# A nanobody against a winged helix-turn-helix regulator

The target is a winged helix-turn-helix transcriptional regulator from Comamonadaceae. Its binding site spanned short strands, their connecting loop and neighboring helices. The binding effects and structures described here were computed, not measured.

Target sequence: MPTQQPLDKRINYRLNLIAHGWSAVVAAKMRGKYRLNAAAMKILSVIAHYQPISPSELGTRTATDSPKIARAVGTLVDQGLVERLPDPHDGRRAVLSVTPKGARIHADIDDLANTMQAKITSELTEAERKSLYAILDKLEAGVHRQLRG

Starting nanobody, numbered sequentially along its chain: QVQLQESGGGLVQAGGSLRLSCAASGRTFSRYAMGWFRQAPGKEREFVAAVGYYSGRTYYADSVKGRFTISRDNAKNTVFLQMNSLKPEDTAVYYCAGIGPSDSDDGYGIWDYWGKGTQVTVSS

Modelled complex:
Amino acid sequence: MPTQQPLDKRINYRLNLIAHGWSAVVAAKMRGKYRLNAAAMKILSVIAHYQPISPSELGTRTATDSPKIARAVGTLVDQGLVERLPDPHDGRRAVLSVTPKGARIHADIDDLANTMQAKITSELTEAERKSLYAILDKLEAGVHRQLRG
Amino acid sequence: QVQLQESGGGLVQAGGSLRLSCAASGRTFSRYAMGWFRQAPGKEREFVAAVGYYSGRTYYADSVKGRFTISRDNAKNTVFLQMNSLKPEDTAVYYCAGIGPSDSDDGYGIWDYWGKGTQVTVSS
């Protein structure tokens, strides 16, 4: 009988474990400082980077479904970190921007993310780091081709 | 519940100035962007100006830029529209409005809260 491939030989399984663990470390450090879960922190950071941004574009950029976007944005608005504003091209629709408080919290999240990336990747050589980004680009392209079908 | 009450409308000669006020009552309105719309006889209601609560960022229709200024006093839950250099084309019923939690809807989408309007008439 042929043996099944071990799970640790499946690239997607390894990537999911790494991504989950990485997010858990960041969330744990932020949980002691702010009342934000990992989804809300990610959404805040994407809004801060691309503002003014519509909720639909936010869903696309974060690969997050509409109900989860609505919940995260609701939390961020309730905490005064994000504001809903009229779209300058169509005032019947909303765009999202960070508030001054949201910008300060995003800056803290960004600093922590940079620190954690440096720590987690500290044993990579410069050549390994460059190769890693090249490999990730190829994987992303492969996934995109399969989603297109 | 949120209730909006406009005041400050009236008659004014072309070139004159008028200041509209909008008081919000009920629940705290301070977390929402506020704005003004207007509707001239026989025309659709159109956007005039808006202001954010947290950012204070302002937005204006092209037809009023440089002549109208929107502002807000968050402590008093009040929004103002200072209208300078008024023209007969500015004659309309002016409505105070607030952005609520709705994502989208029919003709006015995210603008969930409305006042009853105040008449502004600019004579030549």

Initially, binder R31 in CDR1 formed a salt bridge with target D78, while CDR2 engaged target E83, L85 and P86. CDR3 reached target R84, through a salt bridge from D103, and the stretch from G91 to A94. Each round's swaps were made in the working design, the best so far, and judged against it.

## The E83 strand and the R92 loop

Round 1 paired S55T in CDR2 with Y108W in CDR3, and the predicted change was neutral. Threonine kept serine's hydrogen bond to target E83 and added a backbone one. Binder Y108 had only grazed target R92, whereas the larger tryptophan lay against G91 and R92. The extra contacts brought no evident benefit, and the starting design stayed.

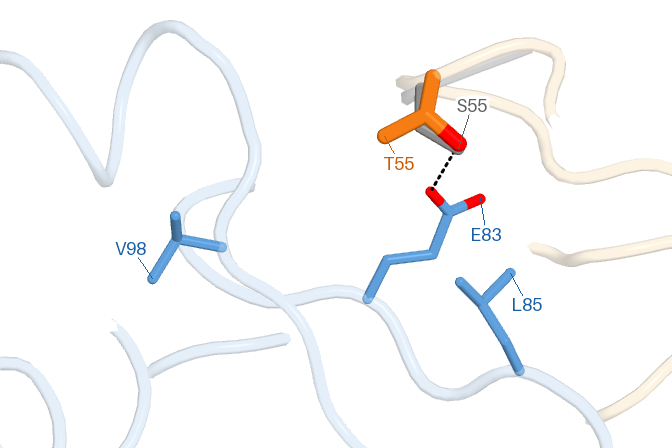
S55T beside target E83, L85 and V98, with the old side chain gray, the new one orange and target residues blue. Throughout, dashed lines are the polar contacts of just the one model drawn; the text follows the consensus of the predictions, so the two can differ.

For round 2, with I99V, P101N and G107Y in CDR3, the predicted verdict was unfavorable. Binder I99 had rested on target L85 and P86, while P101 and G107 skimmed R84 and R92, respectively. No reliable pose emerged, so the new contacts were unknown. A shorter side chain at 99 or an altered loop shape could have been responsible.

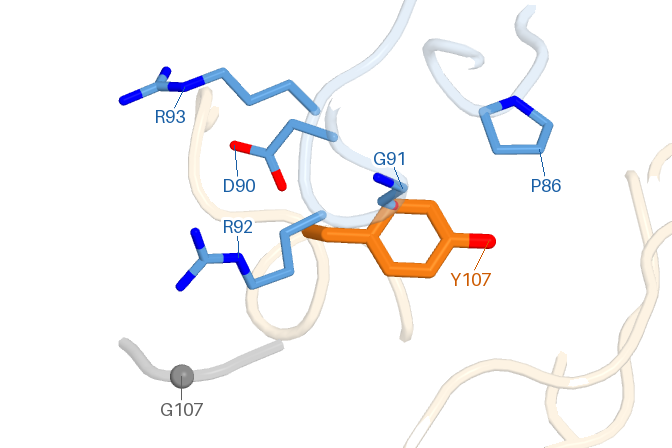
G107Y, laid onto the earlier pose, near target G91, R92 and R93.

Introduced together in round 3, Y53E, R57N and G107A impaired predicted binding. In CDR2, Y53 had made a backbone hydrogen bond to target E83, and R57 had brushed L85 and S97. The variant could not be placed confidently. Adding an acid and removing a base near E83 may have been electrostatically costly.

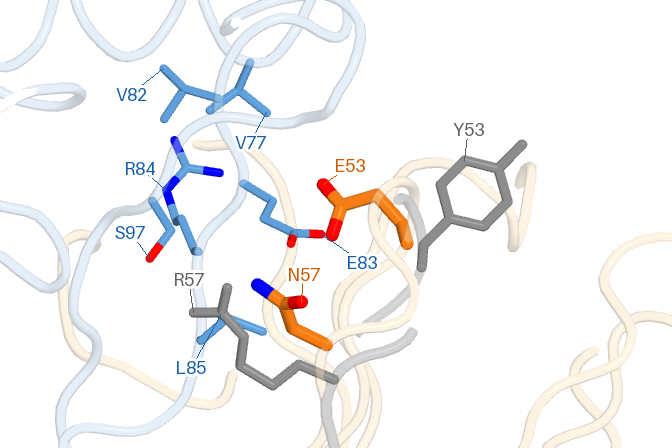
Y53E and R57N near target E83, R84, L85 and S97.

Round 4's variant, G52N with Y108W and I110V, showed a loss in computed affinity. Binder G52 had sat at the margin of target E83 and L85. I110 had bonded to R92 backbone to backbone and packed along R92, R93 and A94. With the pose unresolved, crowding at 52 and thinner packing at 110 were both possible causes.

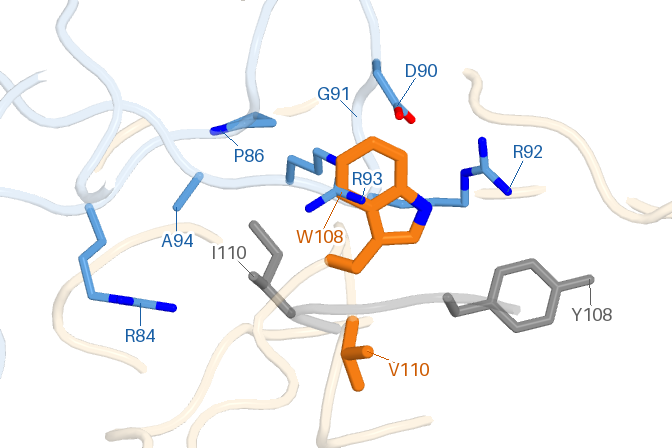
I110V and Y108W, laid onto the earlier pose, near target R92, R93 and A94.

Round 5 examined G52A with Y53Q, and predicted binding fell below that of the working design. No dependable pose resulted. Glutamine could in principle have kept the backbone bond to target E83, so the lost ring, or the methyl added at 52, may have disturbed CDR2's shape.

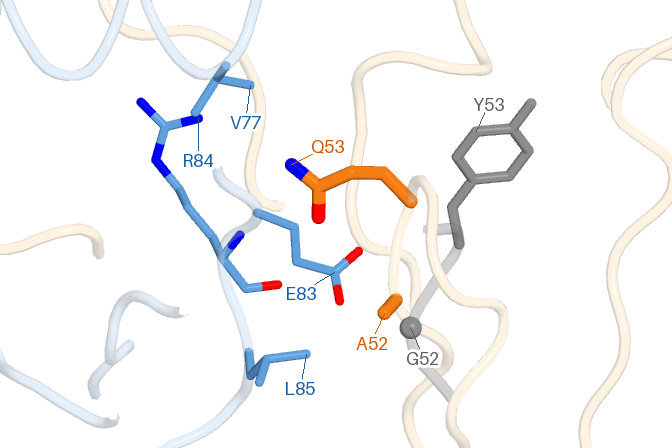
Y53Q and G52A near target E83, R84 and L85.

Round 6, P101W with I110N, amounted to a predicted setback. It replaced a rigid proline near target R84 with a bulky ring, and made polar the side chain lying along R92 to A94. Either might explain why no clear pose was found.

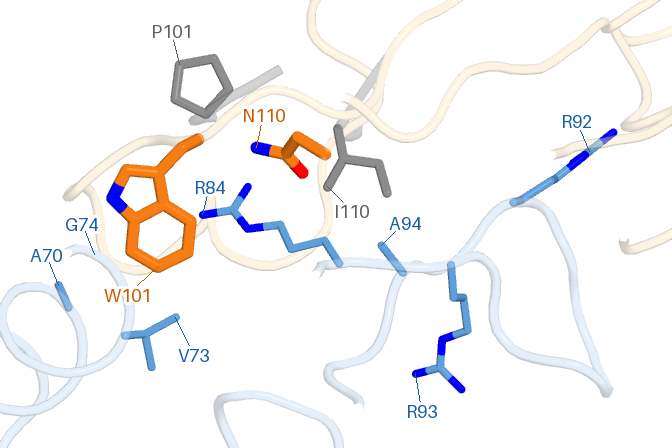
I110N and P101W near target R84, R92, R93 and A94.

On round 7's Y53V, Y54V and S104A, the computed verdict was unfavorable. Binder Y54 had covered target G80, E83 and T99, a span valine would struggle to match, while S104 in CDR3 had no lasting contact. The pose was uncertain, and the starting design remained the working design.

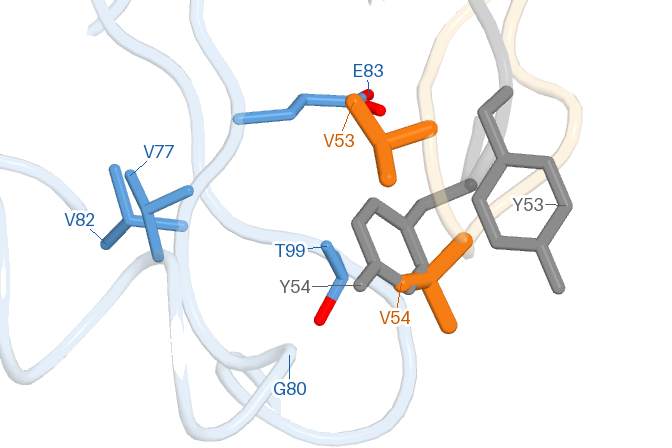
Y54V and Y53V near target G80, E83 and T99.

## The L85–P86 patch and its surroundings

Introduced in round 8, Y59F, Y108W and I110Y greatly improved predicted binding. In CDR2, F59 lay on target L85 and P86 as tyrosine had, a nonpolar patch suited to a plain ring. W108 now packed against target P55, I69, A70, V73 and L96, far from its round 1 partners. Y110 traded isoleucine's contacts for packing and a hydrogen bond with target R93.

Elsewhere, binder I99 gained target A94, and framework residues F37 and F47 met target R92 and P86, respectively. CDR3 appeared to have resettled, letting tryptophan reach a hydrophobic surface, though no swap could be credited alone. All three were carried forward.

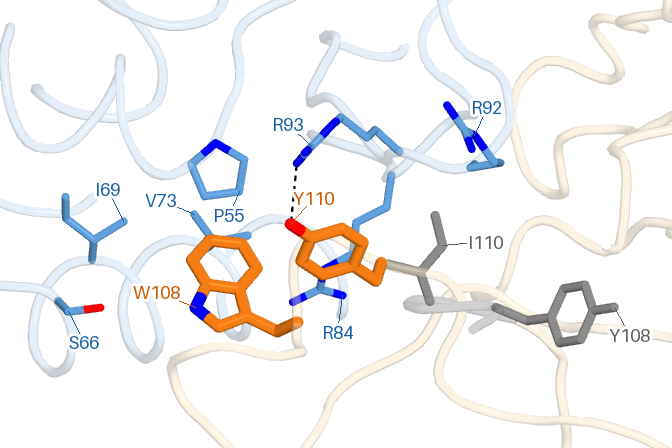
I110Y and Y108W among target P55, I69, V73, R92 and R93.

The round 9 variant, A33L with Y53F and Y110L, showed a large loss in predicted affinity and had no trustworthy pose. In CDR1, A33 had fitted against target L85, where leucine may have been too large. Leucine at 110 could not supply tyrosine's side-chain hydrogen bond to R93, and Y53F removed another hydroxyl.

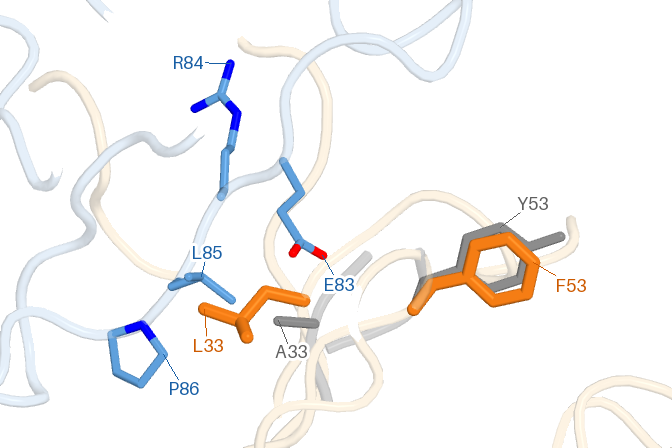
A33L and Y53F near target E83, L85 and P86.

Round 10 tested Y54F with F59Y, and the result was a predicted loss relative to the working design. F54 still covered target G80, E83 and T99 and kept its backbone bond, but lacked tyrosine's hydrogen bond to the backbone of V77. Y59 kept the same partners while returning a hydroxyl to the nonpolar patch. Either hydroxyl change could have mattered.

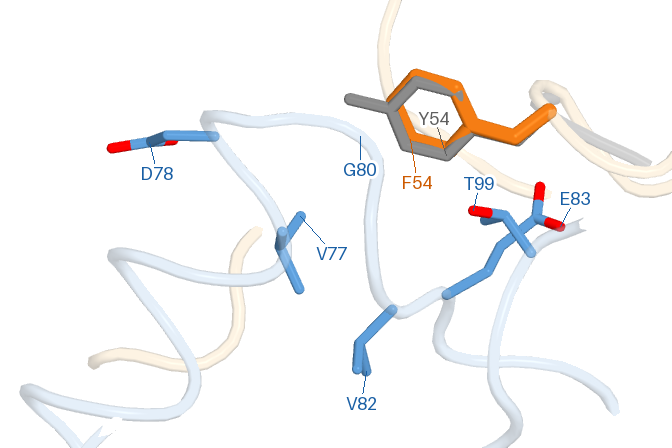
Y54F beside target V77, G80, E83 and T99.

In round 11, I99M with G100S was a large computed setback. Binder I99 had nestled among target R84, L85, P86 and A94, with G100 just reaching R84. No convincing pose remained, perhaps because this part of CDR3 needed isoleucine's branched shape or glycine's backbone freedom.

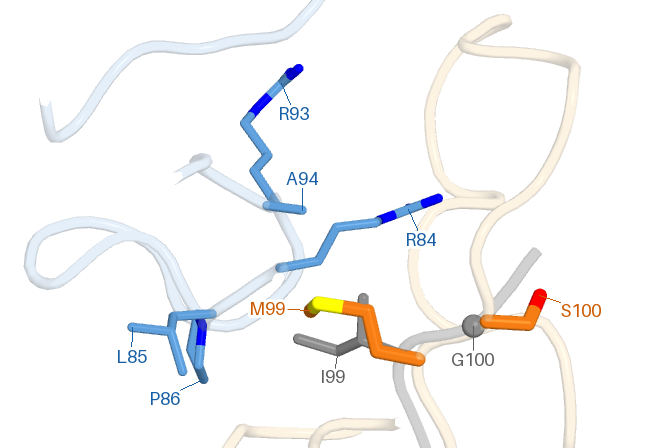
I99M and G100S near target R84, L85, P86 and A94.

Round 12 combined F59I, G100W and W111D, and the predicted verdict was strongly unfavorable. In CDR3, W111 had packed against target P86 and R92 and hydrogen-bonded to the backbone of G91. Aspartate could hardly replace that broad surface, but the pose was unresolved, and the ring lost at 59 or added at 100 may also have hurt.

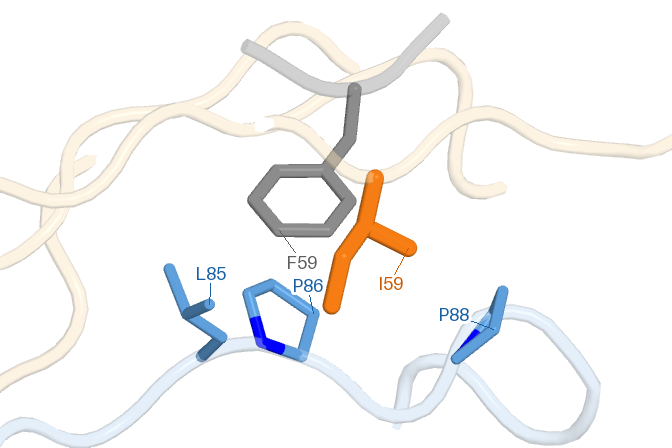
F59I beside target L85, P86 and P88.

In round 13, Y54T, I99V and P101E severely impaired predicted binding and left no credible pose. Two well-packed side chains shrank at once, plausibly uncovering target G80 and T99 on one side and L85 and P86 on the other. A possible attraction between the new glutamate and target R84 did not rescue the variant.

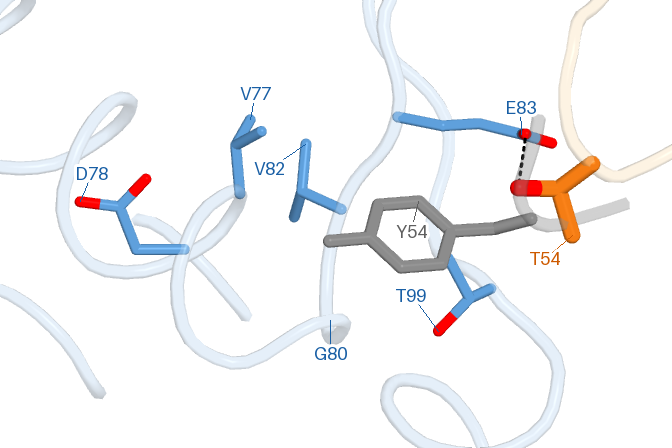
Y54T near target V77, G80, E83 and T99.

## The strand edge and the P55 helix

Round 14's variant, S55T with D103V, showed a large gain in predicted affinity. T55 made the same bonds to target E83 as serine now did. Binder D103 no longer held its original salt bridge or any stable contact, whereas valine packed against target P55.

Binder G107 gained a backbone-to-backbone bond with target S56, and Y54 added packing on V77. W108 shifted away from target P55 and V73 and onto S54. Exchanging an unpaired charge for a nonpolar contact seemed the likelier cause, although D103V was never tested alone. Both swaps joined the working design.

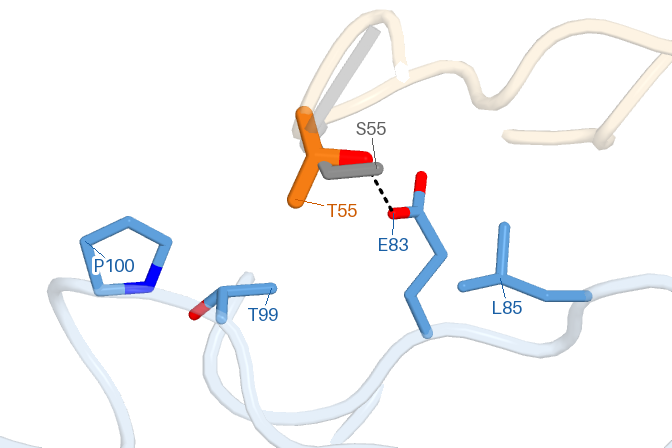
S55T beside target E83, L85, T99 and P100.

Round 15 examined F59Y with I99M, and predicted binding fell far below that of the working design. Both residues kept their partners around target L85 and P86, so their own contacts did not explain the drop. Elsewhere, binder Y54 lost its packing on target V77, V103 left P55, and G107 lost its bond to S56. Small changes at the central patch may have shifted the whole fit.

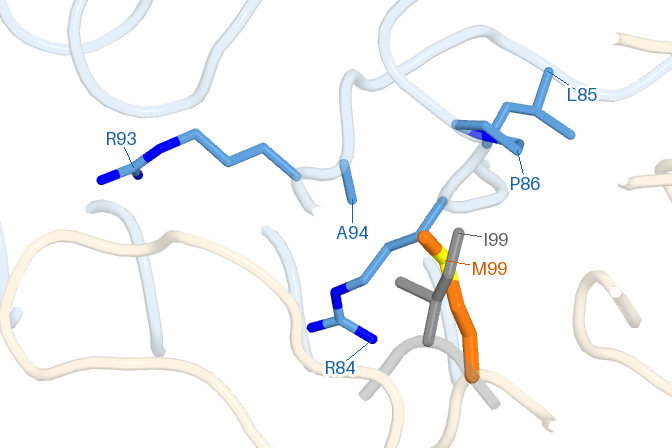
I99M among target R84, L85, P86 and A94.

Round 16, R31Y with F59L, was a large predicted setback. Binder R31 by then only skirted target V77 and D78, while F59 still covered L85 and P86. The variant had no reliable pose. Losing the flat ring may have been the cause, though the lost positive charge could also have contributed.

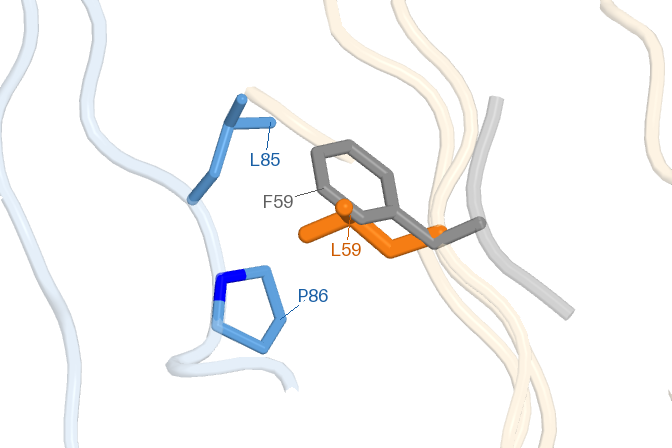
F59L beside target L85 and P86.

## The interface as a whole

The best design came from round 14 and carried S55T, Y59F, D103V, Y108W and I110Y. It was predicted to bind far better than the start, with moderate confidence in its interface.

Final sequence: QVQLQESGGGLVQAGGSLRLSCAASGRTFSRYAMGWFRQAPGKEREFVAAVGYYTGRTFYADSVKGRFTISRDNAKNTVFLQMNSLKPEDTAVYYCAGIGPSVSDDGWGYWDYWGKGTQVTVSS

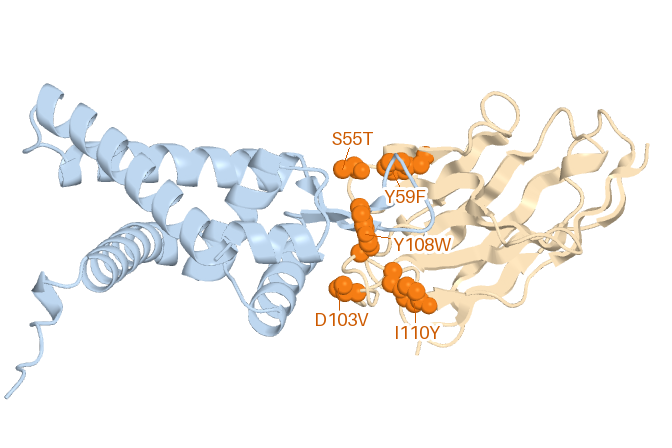
The final complex, with the target pale blue, the binder pale orange and side chains that differ from the start as orange spheres.

The predictions favored nonpolar cover for target L85 and P86: phenylalanine at binder position 59, branched isoleucine at 99 and tryptophan at 111. Along target E83, they favored backbone bonds from binder residues 53 to 55, tyrosines at 53 and 54, and a small hydroxyl side chain at 55.

In CDR3, the favored arrangement set valine at 103 against target P55 and tryptophan at 108 against S54, R93 and V95. Binder G107 and G109 bonded through their backbones to target S56 and A94. Tyrosine at 110 came with the round 8 gain but was not among the final contacts.

The predictions argued against shrinking the aromatic residues, enlarging A33 or the glycines at 52, 100 and 107, replacing I99 or P101, and restoring the hydroxyl at 59. Because swaps always came in groups, these cautions applied more firmly to the combinations than to any single position.